Researcher: The target is a bacterial Cupin 2 conserved barrel domain-containing protein: MPTKLESPTKVESIGTKPKIIHEYIGLVNSKTNDLSIAQMESPCGWSEPGQRPDFNEYTVVLDGRLKVETEKDTIYVNKGQAIIAYAGEWVRYSTPDENGAKYLAVCVPAFTLETVHRDKEQYT

The starting binder is a nanobody: EVQLVESGGGLVQPGRSLTLSCAASGFILSAGATGWYRQAPGKQRELVAAIILDIINYADSVKGRFTISRDNAKNSIYLQMNSLRPEDTALYYCAASRFYSGQIYWGQGTQVTVSS

Co-folded model of the target and the binder:
Amino acid sequence: MPTKLESPTKVESIGTKPKIIHEYIGLVNSKTNDLSIAQMESPCGWSEPGQRPDFNEYTVVLDGRLKVETEKDTIYVNKGQAIIAYAGEWVRYSTPDENGAKYLAVCVPAFTLETVHRDKEQYT
Amino acid sequence: EVQLVESGGGLVQPGRSLTLSCAASGFILSAGATGWYRQAPGKQRELVAAIILDIINYADSVKGRFTISRDNAKNSIYLQMNSLRPEDTALYYCAASRFYSGQIYWGQGTQVTVSS
Repeated sequence: MPTKLESPTKVESIGTKPKIIHEYIGLVNSKTNDLSIAQMESPCGWSEPGQRPDFNEYTVVLDGRLKVETEKDTIYVNKGQAIIAYAGEWVRYSTPDENGAKYLAVCVPAFTLETVHRDKEQYT
Repeated sequence: EVQLVESGGGLVQPGRSLTLSCAASGFILSAGATGWYRQAPGKQRELVAAIILDIINYADSVKGRFTISRDNAKNSIYLQMNSLRPEDTALYYCAASRFYSGQIYWGQGTQVTVSS
């Protein structure tokens, strides 16, 4: 029998500015660990520190543009485009454009305190 | 600057209790994923307990004996450790990450030693 989730859980993530997150599926809203699905709304000028998570992250940009820095390149993901960040890759996300960005992120496995962390690494 | 400062570690006899505390500055613990890890000599750091909003999970080895809690007014988390065993001996770390962020912050750790 399929399970309907009536609404997402709304949270904020504080980078340089608040990012609004609606988690539809994941540890908090559906009590599941196999993946997370969350919609992100990042304002103009939002950025966060670089990260090297233990999950694969699949992002589809729904509006605006997402800037993705890597160890080698800077990649811009426009509305209607997607990007895959594999576990262990260093990435730094930002939304420098005037209208910010709206994007859907899928984390495999789900976002938890354990999956965000690579043991003993320092990030900048 | 984010700082996590642990306290409450010490030497205790088996079967006794300890309470660990972690006070945060530069990070609002209720607005993230937070918890406790531990590292015993010669072993990898392992999750002990985590809290995300109202969701709490424990490592199997401590379930029923340890309780994590969060005091939002004091921006602190706690680990109540009951029925301590020698295998609970480890350096205990407070850890935190903002929601859907890959950056994790660590405290310096507080030592818990369970011995006769």

Numbering is sequential along each chain, not by an antibody scheme. How does the binder sit?

Modeller: The structures are computed, and every change in binding is a prediction rather than a measurement. In the binder's CDR3 loop, Tyr100 lies against the target's strands, while Phe99 touches target Val11. CDR2 covers target Leu27 and Val28, and CDR1 and framework residues meet the target helix at Leu113 and Glu114. Each variant is compared with the best design so far, the baseline.

Researcher: Binder Leu53 touches target Val28. How would you classify the variant with tyrosine in place of Leu53?

Modeller: Neutral for predicted affinity, so leucine stays. The ring keeps that contact and reaches target Thr9 and Val11, apparently without net benefit.

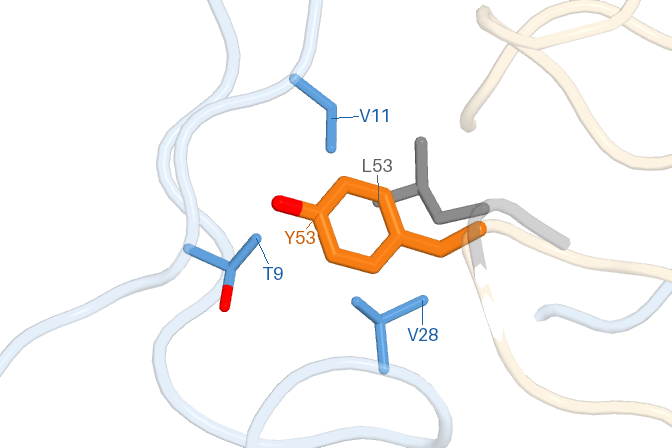
Tyrosine (orange) in place of binder Leu53 (gray), with target Thr9, Val11 and Val28 (blue). Dashes in these pictures mark polar contacts in a single prediction; some don't hold up in repeat predictions, and the text doesn't count them.

Researcher: Take isoleucine in place of Phe99, leucine in place of Ser101 and isoleucine in place of Tyr105. Phe99 touches target Val11 and hydrogen-bonds through its backbone to target Ser13, Ser101 grazes the target around Glu48, and Tyr105 has no steady partner. Which way does binding go?

Modeller: Sharply downward, in the prediction. No reliable pose emerges, and the swaps cannot be judged separately.

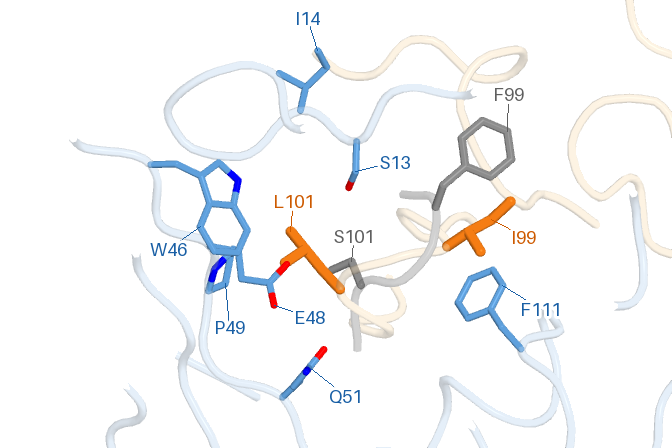
Isoleucine in place of Phe99 and leucine in place of Ser101, overlaid on the baseline pose by target Ser13, Glu48 and Phe111.

Researcher: Arg98 hydrogen-bonds to target Ile14's backbone, Tyr100 to target Glu23, and Gly102's backbone to target Gln51. Do tyrosine in place of Arg98, serine in place of Tyr100 and glutamate in place of Gly102 sacrifice strength?

Modeller: Yes, much predicted strength is sacrificed, and the binder's placement becomes uncertain. Losing Tyr100's broad packing is a plausible cause, though not isolated.

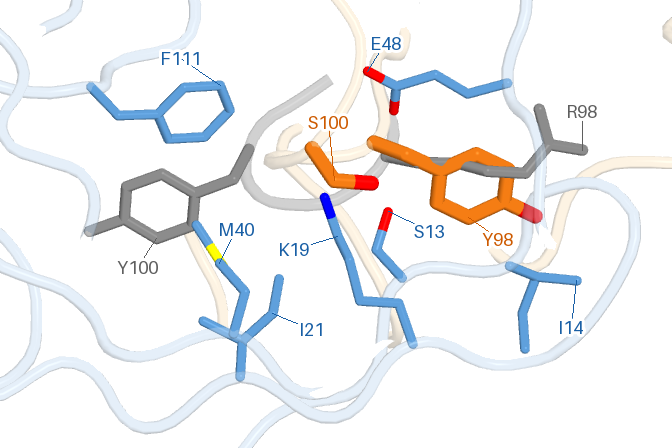
Serine in place of Tyr100 and tyrosine in place of Arg98, overlaid on the baseline pose by target Ile14, Ile21 and Met40.

Researcher: Ala31 skims target Glu12, Leu53 meets target Val28, and Ser101 touches lightly. Do serine in place of Ala31, valine in place of Leu53 and glycine in place of Ser101 strengthen the hold?

Modeller: No, modelled binding gets far weaker. Without a trustworthy pose, contacts cannot explain why such small swaps cost so much.

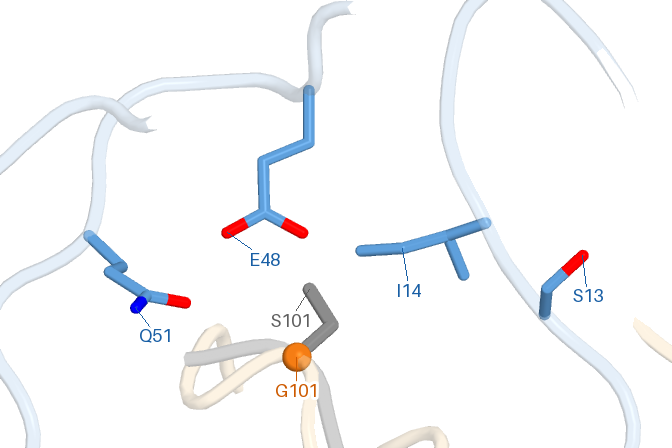
Glycine in place of Ser101, near target Ser13, Ile14, Glu48 and Gln51.

Researcher: Ser101 brushes target Ser13, Glu48, Gln51, Phe111 and Val116. Does histidine in place of Ser101 retain, exceed or fall short of baseline binding?

Modeller: It is predicted to fall far short, with no dependable pose. The ring may need more room than this site offers.

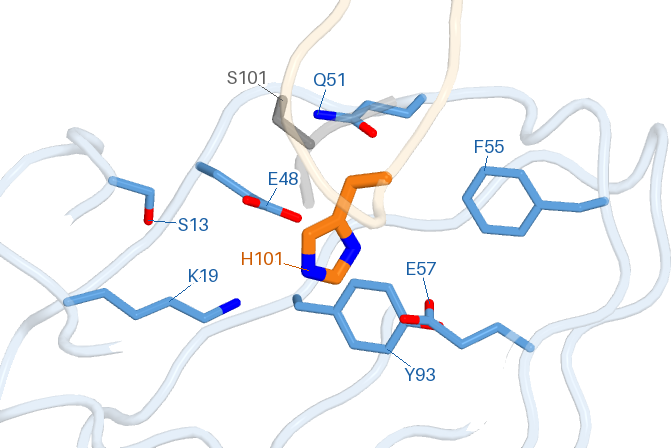
Histidine in place of Ser101, near target Glu48, Gln51 and Tyr93.

Researcher: Ser97 rests on target Val116. Should tyrosine in place of Ser97 be considered a downgrade?

Modeller: Yes, a large computed downgrade. No convincing arrangement remains, perhaps because a bulky ring crowds the base of CDR3.

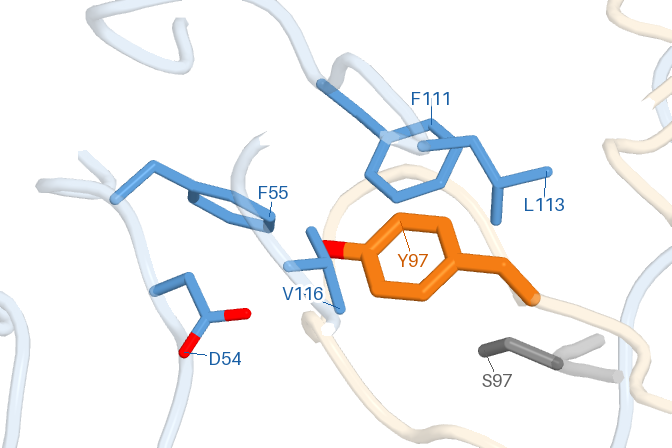
Tyrosine in place of Ser97, near target Phe111, Leu113 and Val116.

Researcher: Gly102 offers a backbone hydrogen bond to target Gln51. Classify lysine in place of Gly102.

Modeller: Affinity-enhancing in the prediction, and it becomes the baseline. Lysine forms salt bridges with target Glu48 and Glu57 and lies along target Gln51, Pro53, Val91 and Tyr93. Its long chain probably fills space while bringing a positive charge to the acids. Binder Phe99 loses its backbone bond but gains contact with target Ile21 and Glu23.

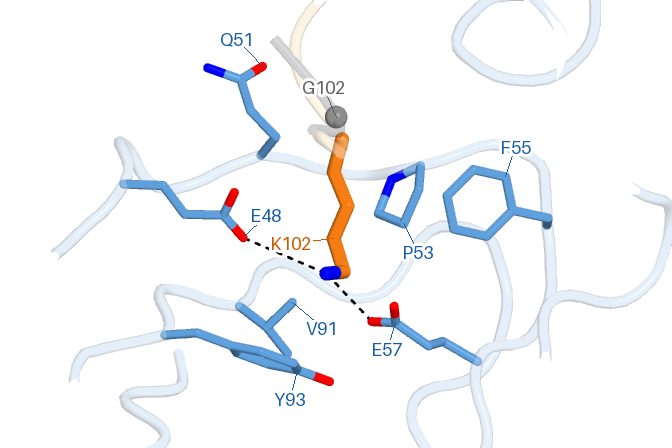
Lysine in place of Gly102, with target Glu48, Gln51, Glu57 and Tyr93.

Researcher: Ile104 now touches target Leu113 and His117. In which direction does alanine in place of Ile104 push binding?

Modeller: Downward, as modelled. Alanine keeps only target His117, and binder Phe99 loses target Glu23. A methyl group seems too short to cover this patch.

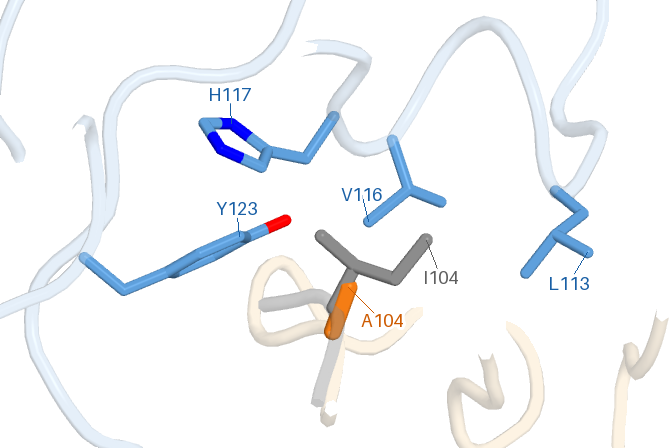
Alanine in place of Ile104, with target Leu113, Val116 and His117.

Researcher: Ile55 contacts target Leu27, Val28 and Lys31, Ser101 grazes the surface, and Tyr105 lacks a stable contact. Do phenylalanine in place of Ile55, isoleucine in place of Ser101 and leucine in place of Tyr105 sacrifice strength?

Modeller: Yes, predicted strength drops steeply, leaving no reliable pose. Bulk at binder position 101 is a suspect, given the histidine result, but the other swaps may contribute.

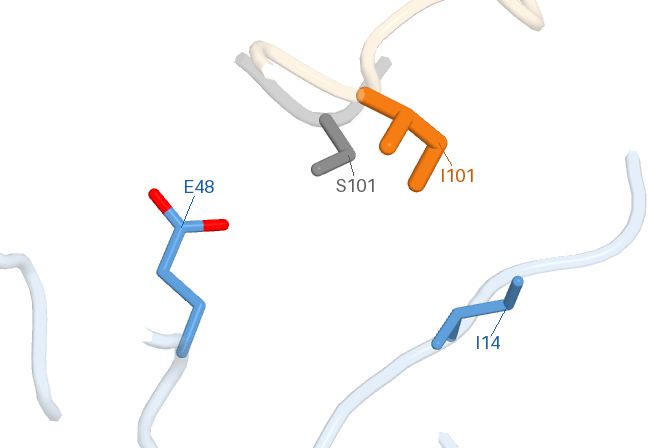
Isoleucine in place of Ser101, near target Ile14 and Glu48.

Researcher: Arg98 bonds to target Ile14's backbone and touches target Gly15. Does tyrosine in place of Arg98, alone, strengthen the hold?

Modeller: No, computed binding gets weaker. Tyrosine leans on target Ile14 without the hydrogen bond. Binder Arg45 also loses its salt bridge to target Asp119, and packing on target Phe111 and Leu113 thins, suggesting that the whole binder shifts.

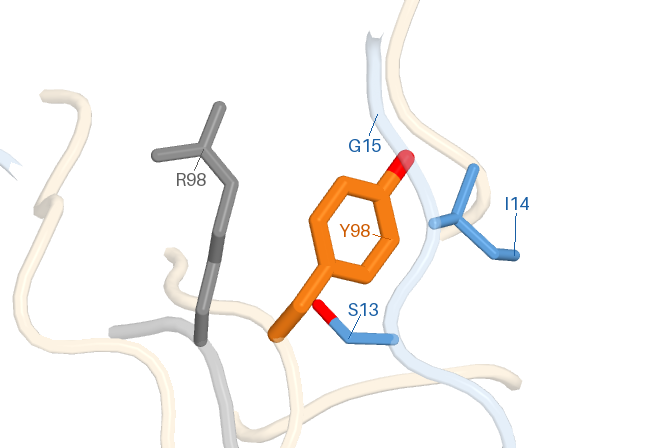
Tyrosine in place of Arg98, with target Ser13, Ile14 and Gly15.

Researcher: Leu53 currently touches target Val11 and Val28. Determine whether valine in place of Leu53 retains, exceeds or falls short of baseline binding.

Modeller: It exceeds it in the prediction, so Val53 joins Lys102 in the baseline. Valine touches only target Val28, and contacts don't explain the gain. Its compact shape may suit the loop.

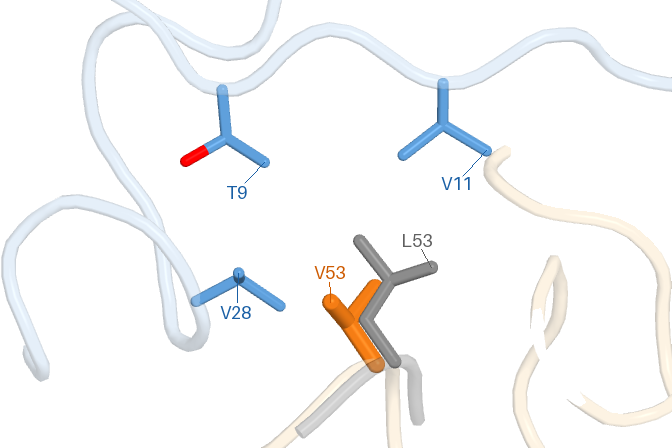
Valine in place of Leu53, with target Thr9, Val11 and Val28.

Researcher: Ala31 only just reaches target Val11 and Glu12. Is threonine in place of Ala31 a downgrade?

Modeller: No, essentially a lateral move in expected binding, and the baseline stands. Threonine settles against target Val11, apparently adding too little to matter.

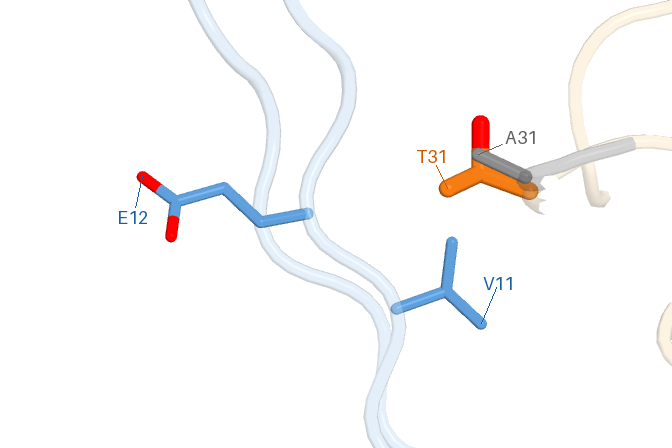
Threonine in place of Ala31, with target Val11 and Glu12.

Researcher: Ser101 now skims target Glu48, Phe111 and Val116. How does tyrosine in place of Ser101 classify?

Modeller: Strongly affinity-reducing, as modelled. The ring finds target Glu48 and Pro49, but binder Arg98 loses its hydrogen bond, and binder Ala33 and Ala50 lose target Phe111 and Leu113, respectively. Accommodating the ring probably displaces other parts of the binder.

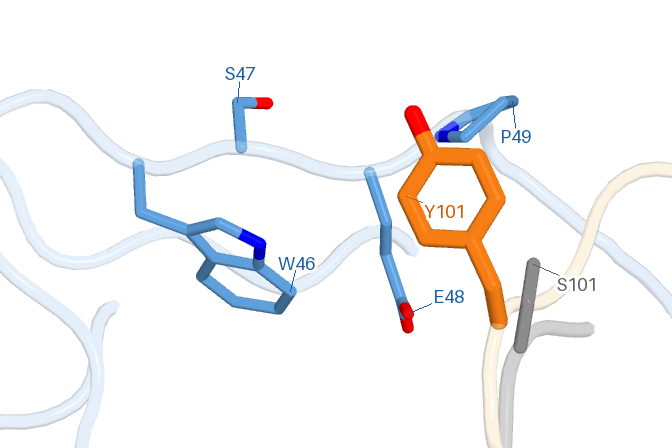
Tyrosine in place of Ser101, with target Trp46, Glu48 and Pro49.

Researcher: Ile52 touches target Leu27, Val28 and Phe111, Tyr100 bonds to target Glu23 and Ser36, and Ser101 makes glancing contact. Where do leucine in place of Ile52, glycine in place of Tyr100 and tyrosine in place of Ser101 push binding?

Modeller: Far downward in the prediction, with no credible placement. Tyrosine at 101 is already costly alone, and removing Tyr100's ring plausibly adds to the damage.

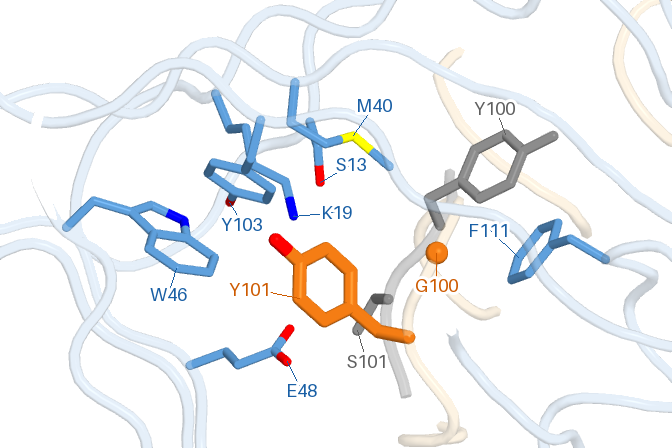
Glycine in place of Tyr100 and tyrosine in place of Ser101, overlaid on the baseline pose by target Met40, Glu48 and Phe111.

Researcher: Ile55 lies on the target's Leu27 loop, Ser97 meets target Val116, and Lys102 pairs with target Glu48 and Glu57. Do valine in place of Ile55, methionine in place of Ser97 and tyrosine in place of Lys102 sacrifice strength?

Modeller: Yes, a heavy loss is predicted, and the pose is unresolved. Either the missing charge or crowding at binder position 97 could contribute.

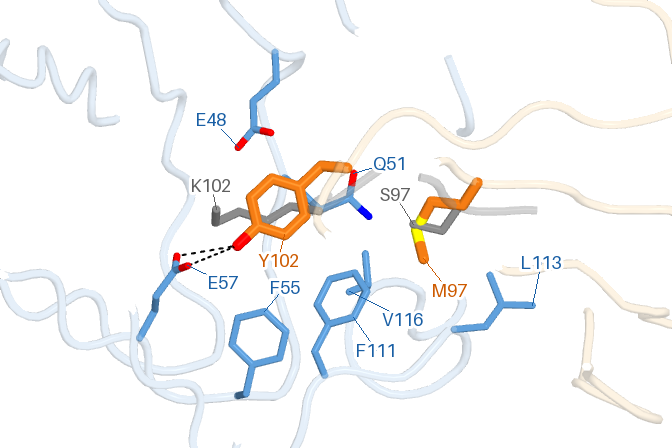
Tyrosine in place of Lys102 and methionine in place of Ser97, near target Glu48, Glu57 and Val116.

Researcher: Ile55 and Lys102 have those same partners, and Gln103 touches target Pro49 and Gln51. Do valine in place of Ile55, proline in place of Lys102 and tyrosine in place of Gln103 strengthen the hold?

Modeller: No, modelled binding weakens. Valine keeps target Leu27 and Lys31, proline only target Gln51, and tyrosine only target Pro49. The lost salt bridges are a likely cause, though the swaps aren't separated.

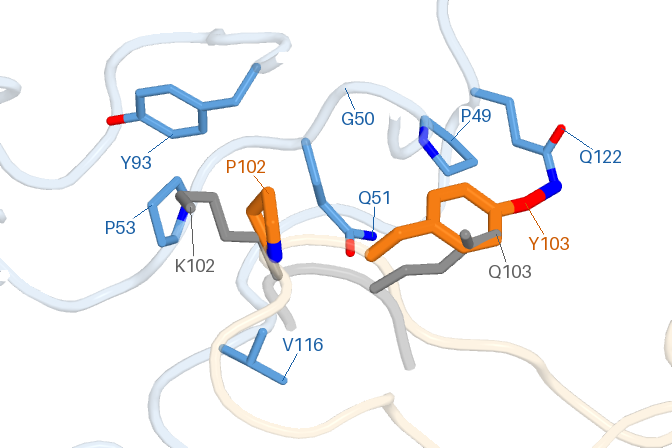
Proline in place of Lys102 and tyrosine in place of Gln103, with target Pro49, Gln51 and Pro53.

Researcher: Ala31 and Ser101 touch the target faintly, and Asn57 has no consistent partner. With threonine in place of Ala31, glutamine in place of Asn57 and glycine in place of Ser101, does the variant retain, exceed or fall short of baseline binding?

Modeller: It is predicted to exceed it, and all three swaps enter the baseline. Threonine rests on target Val11, glutamine brushes target Leu27 and Thr112, and glycine keeps serine's light contacts. Threonine alone is neutral, so glycine may ease the loop's turn, or glutamine may help. Glycine also appears in an earlier, much poorer variant, so its effect may depend on context.

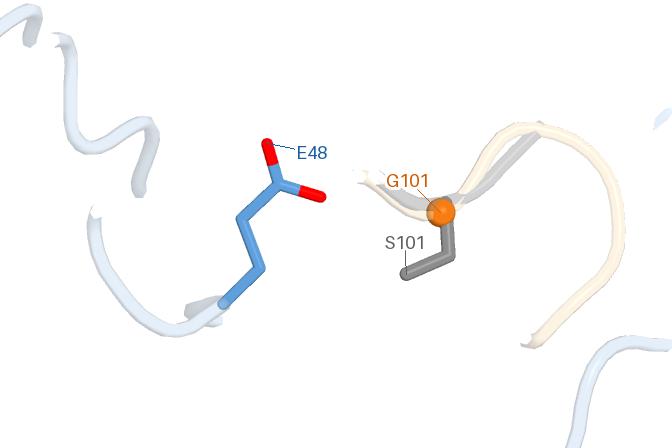
Glycine in place of Ser101, beside target Glu48.

Researcher: Ile55 still contacts target Leu27, Val28 and Lys31. Should valine in place of Ile55 count as a downgrade?

Modeller: No, predicted binding is about level, and isoleucine stays. Valine reaches the same residues, so the extra carbon seems dispensable.

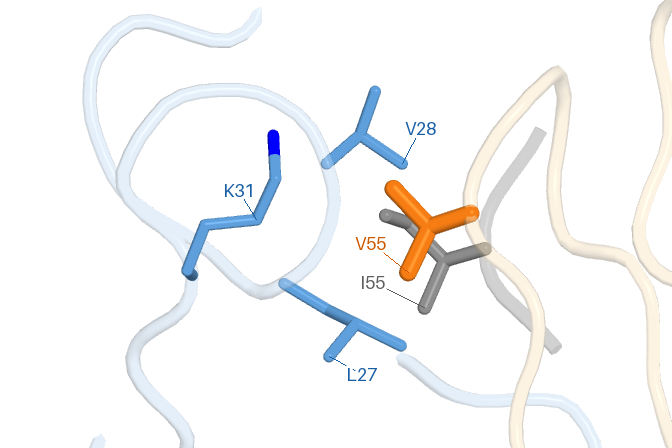
Valine in place of Ile55, with target Leu27, Val28 and Lys31.

Researcher: Which design ranks best overall?

Modeller: The one carrying Thr31, Val53, Gln57, Gly101 and Lys102. Its interface is confidently modelled, and its predicted binding is far better than the start's: EVQLVESGGGLVQPGRSLTLSCAASGFILSTGATGWYRQAPGKQRELVAAIIVDIIQYADSVKGRFTISRDNAKNSIYLQMNSLRPEDTALYYCAASRFYGKQIYWGQGTQVTVSS

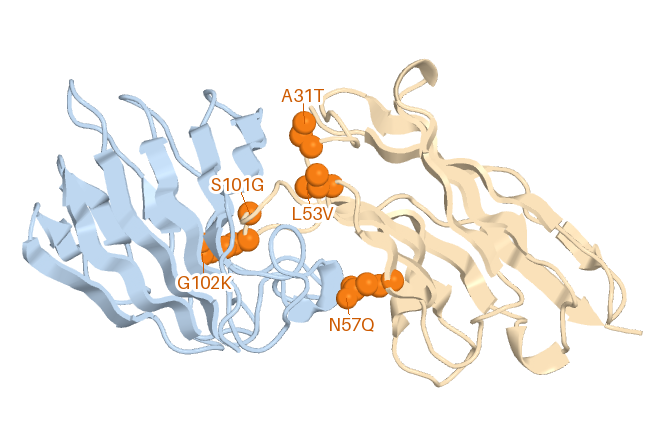
The whole final complex, with the target pale blue, the binder pale orange and side chains that differ from the start as orange spheres.

Researcher: What does this target want from a binder?

Modeller: The predictions favor an interface centered on CDR3. Tyrosine at 100 covers target Ile21, Ala38, Met40, Cys107 and Phe111 while hydrogen-bonding to target Glu23 and Ser36, with binder Phe99 packing alongside. Lysine at 102 supplies a long, positive side chain for target Glu48 and Glu57. Isoleucine is preferred to alanine at 104, and arginine to tyrosine at 98, although Arg98 makes no steady contact in the final complex.

In CDR2, they favor compact, branched hydrophobic residues against the target's Leu27 and Val28 loop: valine at 53, and isoleucine or valine at 55. They disfavor bulk at binder positions 97 and 101, and combinations that remove Tyr100's ring or Lys102's charge.